Scientist: The target is hemerythrin from Oxalicibacterium faecigallinarum: MSENIYEALRASHELQRTLCRKMLRASPKGDNRKALAKELAEELAAHAAAEERFLYAPILMNDMGLDPSRHALSEHHKIDEAVEKLSSLDPSGEAWLNHAKELSKLVHHHLKEEEKKFFQISGKILSDTQKTRLATQYRKDYQRMHHVLASK

The starting binder is a nanobody: EVQLVESGGGLVQPGGSLRLSCAASGVTLSNAFVGWFRQAPGKGREFVATHYARYLSDRTNYADSVKGRFTISRDNAGNSVYLQMNSLRAEDTAVYYCLFIVFSSSDSDKASYYWGQGTQVTVSS

Structure prediction before any mutation:
């Protein structure tokens, strides 16, 4: 059976959870905090870009999907602001750790709510054929975004 | 009072061009998710183009039917969003609406969305 969009998205969700955990456990000395925060930021950006294109945009066209999509986009925006703020802080400092914990909370909240609520709503809107086609499109765009972000 | 006013629609021949504008008042477009949607008579609303500024990359999406022909842009200083439409076809005939989703910096549950009143685009020989 072909992969559906929710299986593809959950793969990134698990990686995001893992990266958050590693980032919070990293030593303040050396480059591990900076490297893990960068890896998390790139994963969040690639995932969100492909997800907005191949899940949120199709869902926005349905009356049932407008409010959930608005909420999900608001959470992506809040996560983006938190990632940008974290990048401006000294990785060895207490302020960095406090903000990294806040970012992790935002990510976990978003992923849990999306998996529990948004996926169910989108499941009522999308056909089985759409779910498998969107998975292929999402993975292609997700990979493309990672290549773009790695070359900056 | 928040208002979105579309303009720039009209009658144009196939292959022609139009530029739609959406001017906002009562709300600031900075960091807003913006989009253009269209609705032909007797059809449902169709996504056309969206733009959302992101920390690491700007996010611009187009419907497959308009890729390469339409370009969304915004002018935050002028509080306006544009849709440049080139190589117009009869099937592009519709009322075009702009959509803004404005985020709260403190609470994602308080994001608001606004629709414009629409501007008619007619592509006909």
């Amino acid at each position: 059976m072909s992969e559906n969009i929710y299986e593809a998205l959950r793969a990134s969700h698990e990686l995001q959870r893992t990266l958050c955990r590693k980032m919070l456990r990293a030593s303040p000395k050396g480059d591990n905090r900076k490297a893990l925060a960068k890896e998390l930021a790139e994963e969040l950006a690639a995932h969100a870009a492909a997800e907005e294109r191949f899940l949120y945009a199709p869902i926005l066209m349905n009356d049932m999907g407008l409010d959930p999509s608005r909420h999900a986009l608001s959470e992506h925006h809040k996560i983006d602001e938190a990632v940008e703020k974290l990048s401006s802080l000294d990785p060895s400092g207490e302020a960095w750790l406090n903000h990294a914990k806040e970012l992790s909370k935002l990510v976990h909240h978003h992923l849990k709510e999306e998996e529990k609520k948004f996926f169910q709503i989108s499941g009522k809107i999308l056909s089985d054929t759409q779910k498998t086609r969107l998975a292929t499109q999402y993975r292609k765009d997700y990979q493309r975004m990672h290549h773009v972000l790695a070359s900056k | 009072e928040v208002q979105l006013v579309e303009s720039g629609g009209g009658l144009v021949q196939p292959g022609g061009s139009l530029r739609l504008s959406c001017a906002a008042s009562g709300v600031t477009l900075s960091n807003a998710f913006v989009g253009w949607f269209r609705q032909a008579p007797g059809k449902g609303r169709e996504f056309v183009a969206t733009h959302y500024a992101r920390y690491l990359s700007d996010r611009t999406n187009y419907a497959d039917s308009v890729k390469g022909r339409f370009t969304i842009s915004r002018d935050n200083a002028g509080n306006s969003v544009y849709l440049q439409m080139n190589s117009l076809r009869a099937e592009d005939t519709a009322v075009y609406y702009c959509l803004f989703i404005v985020f709260s910096s403190s609470d994602s549950d308080k994001a608001s969305y606004y629709w414009g009143q629409g501007t008619q685009v007619t592509v006909s020989s």

Where do they meet?

Colleague: On a helical face of the target, with acidic Glu52 and Asp80, several histidines, and nonpolar Leu60, Leu66 and Leu73. The nanobody uses all three CDR loops and some framework. Numbering runs sequentially along each chain. All structures and binding effects here are computed and would need experimental confirmation.

Scientist: Does R54G, in CDR2, gain or lose affinity?

Colleague: It gains predicted affinity and becomes the parent, our best so far. Arg54 forms salt bridges with the target's Glu52 and Asp80, whereas glycine only grazes Asp80. However, the binder's Tyr55 and Leu56 gain backbone hydrogen bonds to the target, so removing the side chain may let the loop settle better.

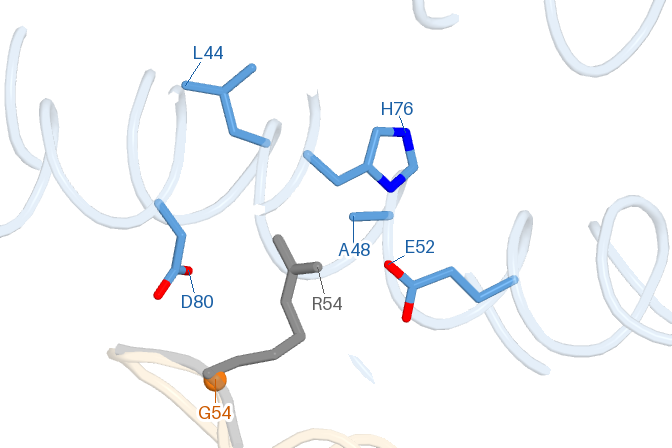
R54G near the target's Glu52 and Asp80, with the old side chain gray, the new one orange and target residues blue. Throughout, dashed lines are the polar contacts of just the one model drawn; some don't hold up in repeat predictions, and the text doesn't count them.

Scientist: Does Y113R, in CDR3, bind more tightly than the parent?

Colleague: No, less tightly in the prediction. Tyrosine lies against the target's Leu66, Asp67 and Arg70, hydrogen-bonding to Asp67. Arginine makes a salt bridge with Asp67 but loses Arg70, perhaps because a positive charge suits that neighbor less than a ring does.

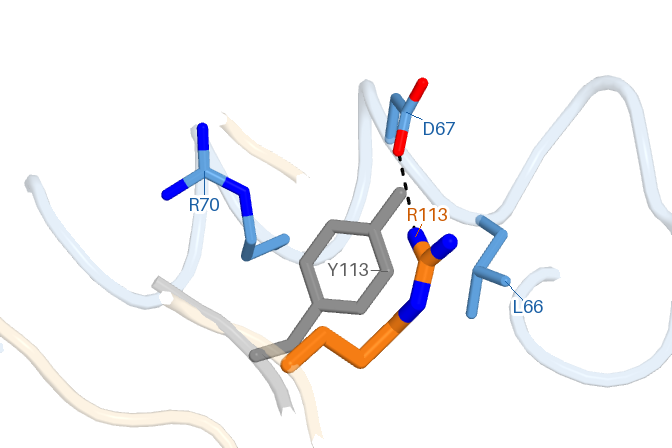
Y113R beside the target's Leu66, Asp67 and Arg70.

Scientist: Is F33I+Y55H a stronger binder?

Colleague: No, it's predicted to be far weaker. In the parent, CDR1's Phe33 rests on the target's Leu60 and Leu73, while CDR2's Tyr55 covers Val83 and Glu84 and hydrogen-bonds to Ser87. The mutant has no reliably placed complex, so its contacts can't explain the loss.

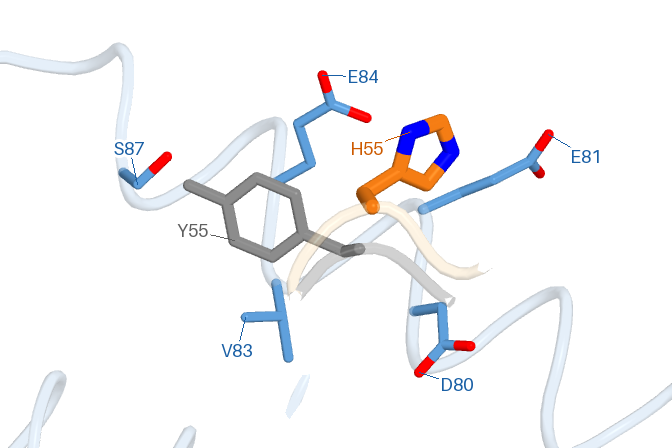
Y55H with the target's Val83, Glu84 and Ser87.

Scientist: Would binding be better or worse after Y52W+Y113F?

Colleague: Much worse, the prediction says. In CDR2, tryptophan spreads over the target's Glu52, Leu73, His76 and His77 but gives up tyrosine's hydrogen bond to His77. Phe113 likewise loses the bond to Asp67. Either missing hydroxyl, or tryptophan's bulk, could be responsible.

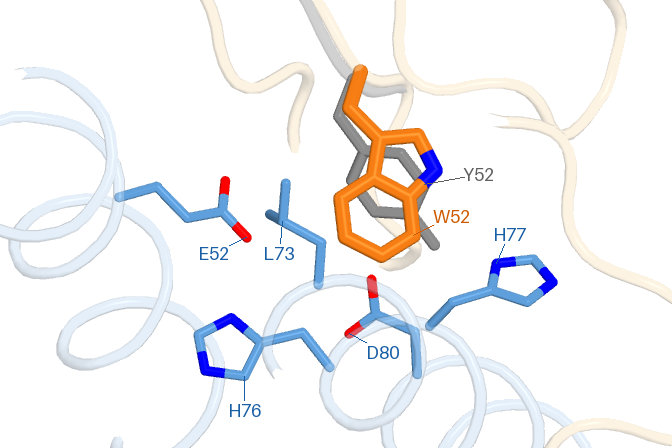
Y52W among the target's Glu52, Leu73, His76 and His77.

Scientist: Tell me whether N31D+S105E leaves binding better or worse.

Colleague: Better, as modelled, and both mutations carry forward. In CDR1, Asp31 keeps asparagine's contact with the target's His77 and adds a hydrogen bond. In CDR3, Ser105 only brushes the target's Lys78, and its replacement shows no obvious benefit. Both new acids lie near the target's Glu81, which should repel them. The His77 bond may help, but the pair shares the credit.

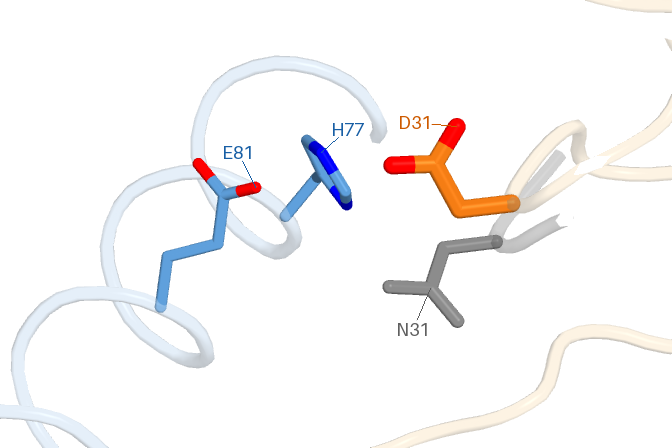
N31D near the target's His77 and Glu81.

Scientist: Does Y52R gain or lose affinity?

Colleague: It gains a great deal of predicted affinity and is the new parent. Tyrosine hydrogen-bonds to the target's His77 and Asp80. Arginine instead lies against His76 and forms salt bridges with both Glu52 and Asp80, plausibly a better match for two neighboring acids. The binder's Ser57 also gains a hydrogen bond to the target's Ala45 backbone, and the binder's Asp58 backbone bonds to the target's Arg53.

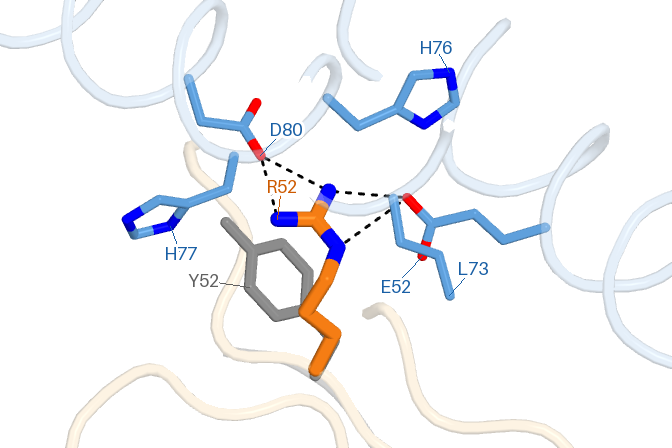
Y52R with the target's Glu52, His76 and Asp80.

Scientist: Does G54Q bind more tightly than this parent?

Colleague: No, far less tightly by the prediction. Glycine scarcely meets the target, while glutamine presses on its Ala45, and those new hydrogen bonds from Ser57 and Asp58 disappear. Since glycine also beats arginine here, I infer that a long side chain disturbs the loop's fit.

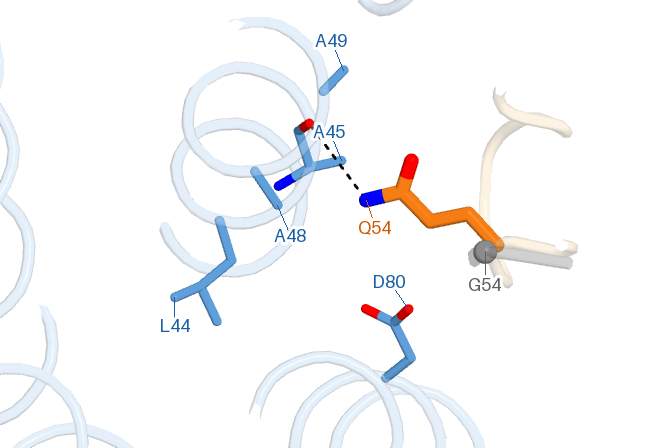
G54Q near the target's Ala45 and Asp80.

Scientist: Is R52Q+F103L a stronger binder?

Colleague: No, its predicted binding is much weaker. Neutral glutamine loses both salt bridges. In CDR3, Phe103 spans the target's Leu73, Ser74 and His77, while leucine keeps Leu73 and makes a backbone hydrogen bond to Ser74 but misses His77. Both losses could matter.

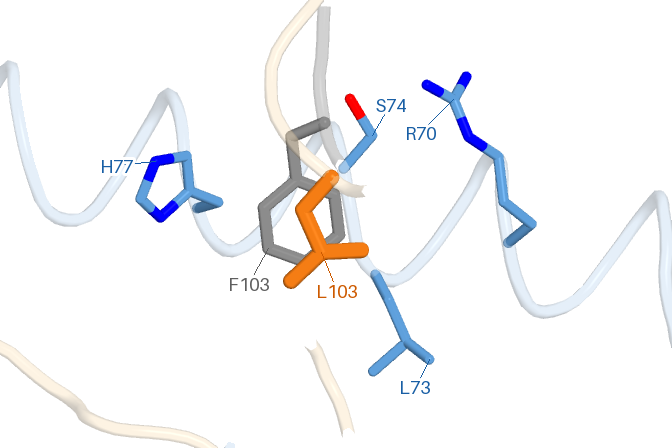
F103L beside the target's Leu73, Ser74 and His77.

Scientist: Would binding be better or worse after Y55F?

Colleague: Neither, it's expected to be similar, so the parent keeps tyrosine. Phenylalanine still covers the target's Asp80, Val83 and Glu84 and loses only the hydrogen bond to Ser87. That suggests the hydroxyl adds little.

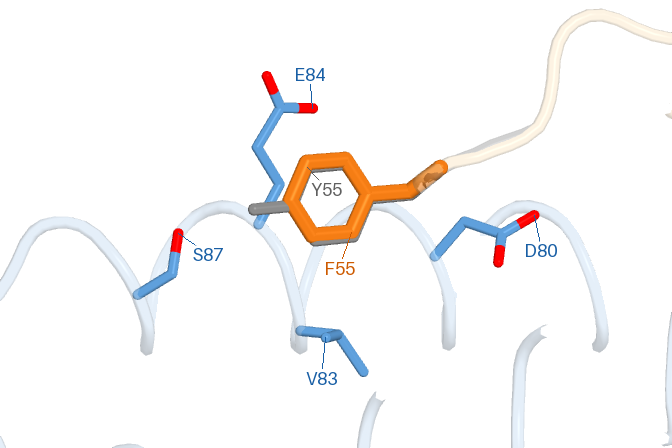
Y55F against the target's Asp80, Val83, Glu84 and Ser87.

Scientist: Tell me how Y55S+L56I compares with the parent.

Colleague: Far worse, in the prediction. Serine gives up the ring's packing and only skims the target's Glu84. Next door, isoleucine contacts the target's Ala45 instead of leucine's Ala41, and the binder's Ser57 loses its hold on Ala45. I suspect the missing ring, though the mutations aren't separated.

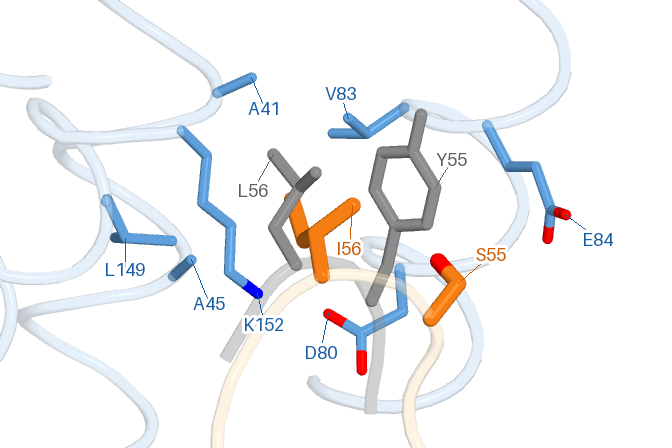
Y55S+L56I near the target's Ala41, Ala45, Val83 and Glu84.

Scientist: Does R52K+S57N gain or lose affinity?

Colleague: It loses a lot of predicted affinity, although lysine keeps both salt bridges. Lysine lies against the target's Leu73 and His77 rather than His76. Asn57 trades serine's bond to Ala45 for contact with the target's Met145, and the binder's Asp58 lets go of Arg53. Keeping the charge apparently isn't enough, but lysine can't take the blame alone.

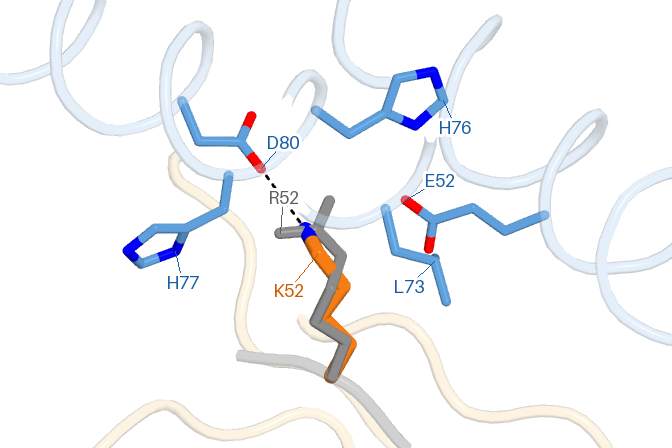
R52K with the target's Glu52, Leu73, His77 and Asp80.

Scientist: Does R52L bind more tightly?

Colleague: No, it's computed to bind far less tightly. Leucine hardly reaches the target's Glu52 and Leu73, both salt bridges vanish, and Ser57 again loses its bond. This single mutation supports the idea that the acidic pair needs a long, positive partner.

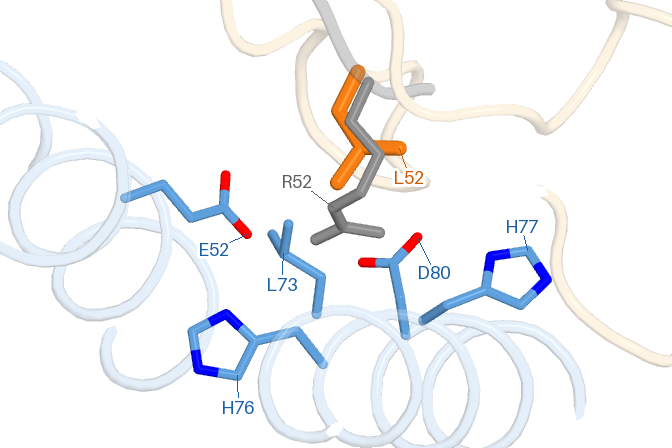
R52L near the target's Glu52, Leu73 and Asp80.

Scientist: Is D31S a stronger binder?

Colleague: No, it's predicted to be weaker. Serine removes the like charge near the target's Glu81 but nearly loses touch with His77. Aspartate no longer hydrogen-bonds to His77 in this parent, so its packing there may be what outweighs the repulsion.

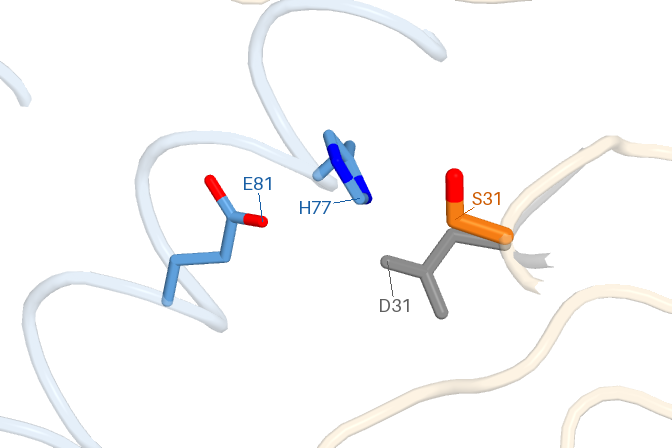
D31S beside the target's His77 and Glu81.

Scientist: Would binding be better or worse after Y55L?

Colleague: Worse, as modelled. Leucine keeps the target's Asp80 and Val83, adding Ala45 and a backbone bond to Asp80, but loses Glu84 and Ser87. Because phenylalanine does without Ser87, the likelier cost is losing a flat ring that reaches Glu84.

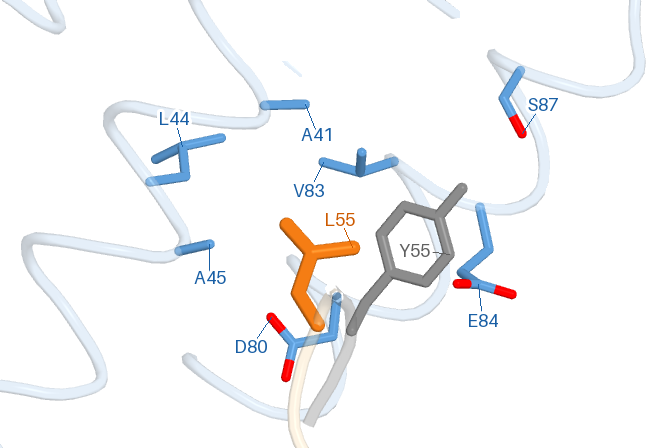
Y55L among the target's Ala45, Asp80, Val83 and Glu84.

Scientist: Tell me whether S108P, in CDR3, leaves binding better or worse.

Colleague: Neither; predicted binding looks about equal, and serine stays. It touches the target's His71 and hydrogen-bonds to Ser74. Proline lacks that bond but rests against His71, Ser74, Glu75 and Lys78, which may compensate.

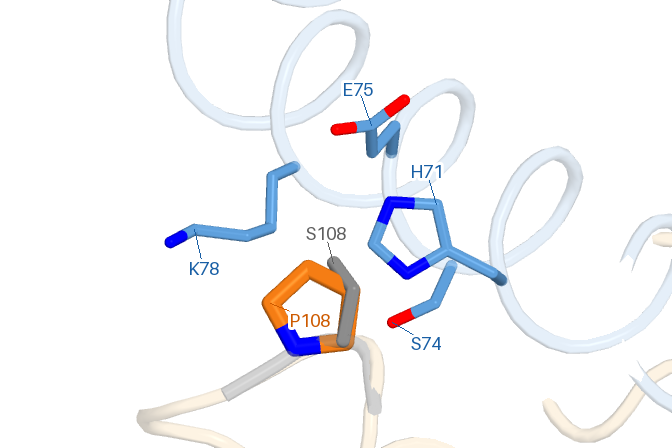
S108P beside the target's His71, Ser74, Glu75 and Lys78.

Scientist: Does L56W+D109E gain or lose affinity?

Colleague: Its predicted affinity falls sharply. Tryptophan extends leucine's contact with the target's Ala41 to Ala45, Val83 and Leu149, but Ser57 loses its bond. In CDR3, glutamate drops aspartate's hydrogen bond to the target's His71, gains a backbone bond to Arg70, and approaches the target's Glu113. Crowding or repulsion could each contribute.

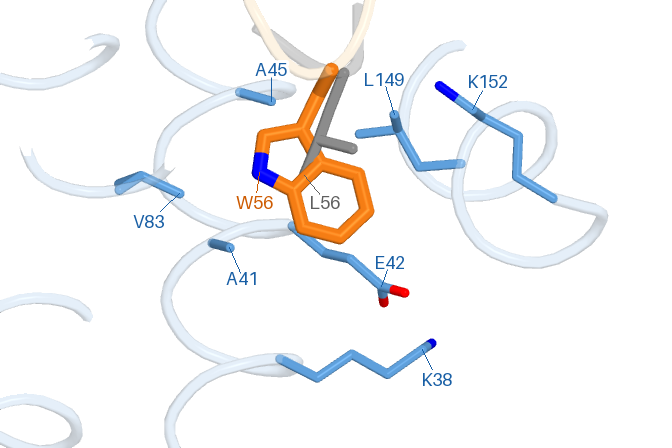
L56W among the target's Ala41, Ala45, Val83 and Leu149.

Scientist: Does F33L+Y113F bind more tightly?

Colleague: No, less tightly, the prediction says. Leu33 keeps the target's Leu73 but loses Leu60, and the binder's framework Arg45 loses its bond to the Leu60 backbone. Phe113 retains tyrosine's contacts with Leu66 and Arg70. That hints at position 33, without isolating it.

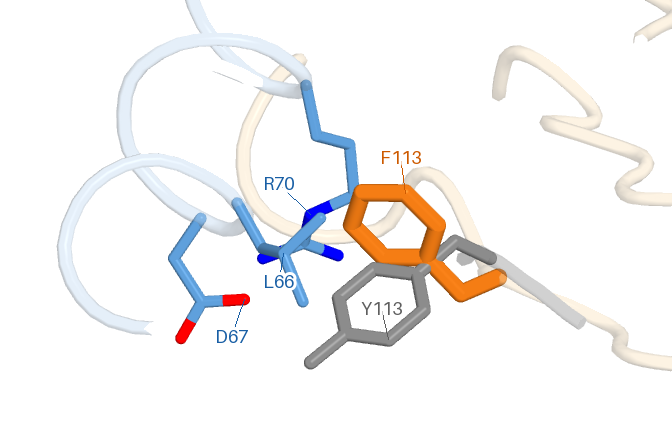
Y113F beside the target's Leu66, Asp67 and Arg70.

Scientist: Which design is best overall?

Colleague: The one carrying N31D+Y52R+R54G+S105E, with a confidently modelled interface and predicted binding far better than at the start: EVQLVESGGGLVQPGGSLRLSCAASGVTLSDAFVGWFRQAPGKGREFVATHRAGYLSDRTNYADSVKGRFTISRDNAGNSVYLQMNSLRAEDTAVYYCLFIVFSESDSDKASYYWGQGTQVTVSS

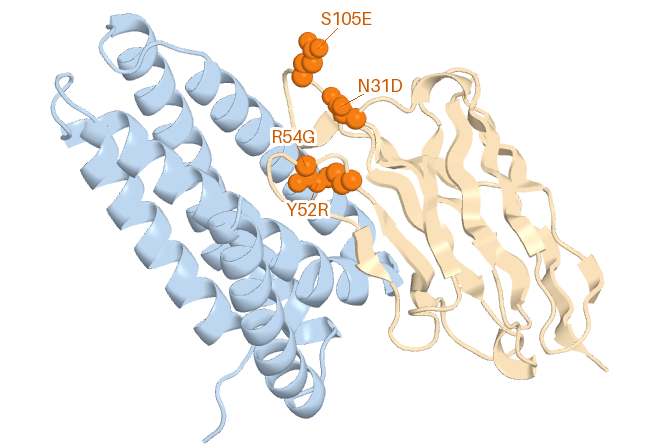
The final complex, with the target pale blue, the binder pale orange and the mutated side chains as orange spheres.

Scientist: What does this target want from a binder?

Colleague: The predictions favor arginine at binder position 52, pairing with the target's Glu52 and Asp80, which the binder's Arg59 also engages. They favor glycine at 54, an aromatic ring at 55 over the target's Val83 and Glu84, and aspartate over serine at 31, against the target's His77. The binder's Tyr113 suits the target's Leu66 and Arg70 better than arginine does, and position 108 accepts serine or proline.

The binder's Phe33 and Phe103 cover the nonpolar patch around the target's Leu73 and look worth keeping, as do its Leu56, Ser57 and Asp109, though each changes only alongside another mutation. The predictions argue against a nonpolar residue at 52, a long side chain at 54, losing the ring at 55, and changes that pull the binder's Ser57 off the target's Ala45, even when they add contacts elsewhere.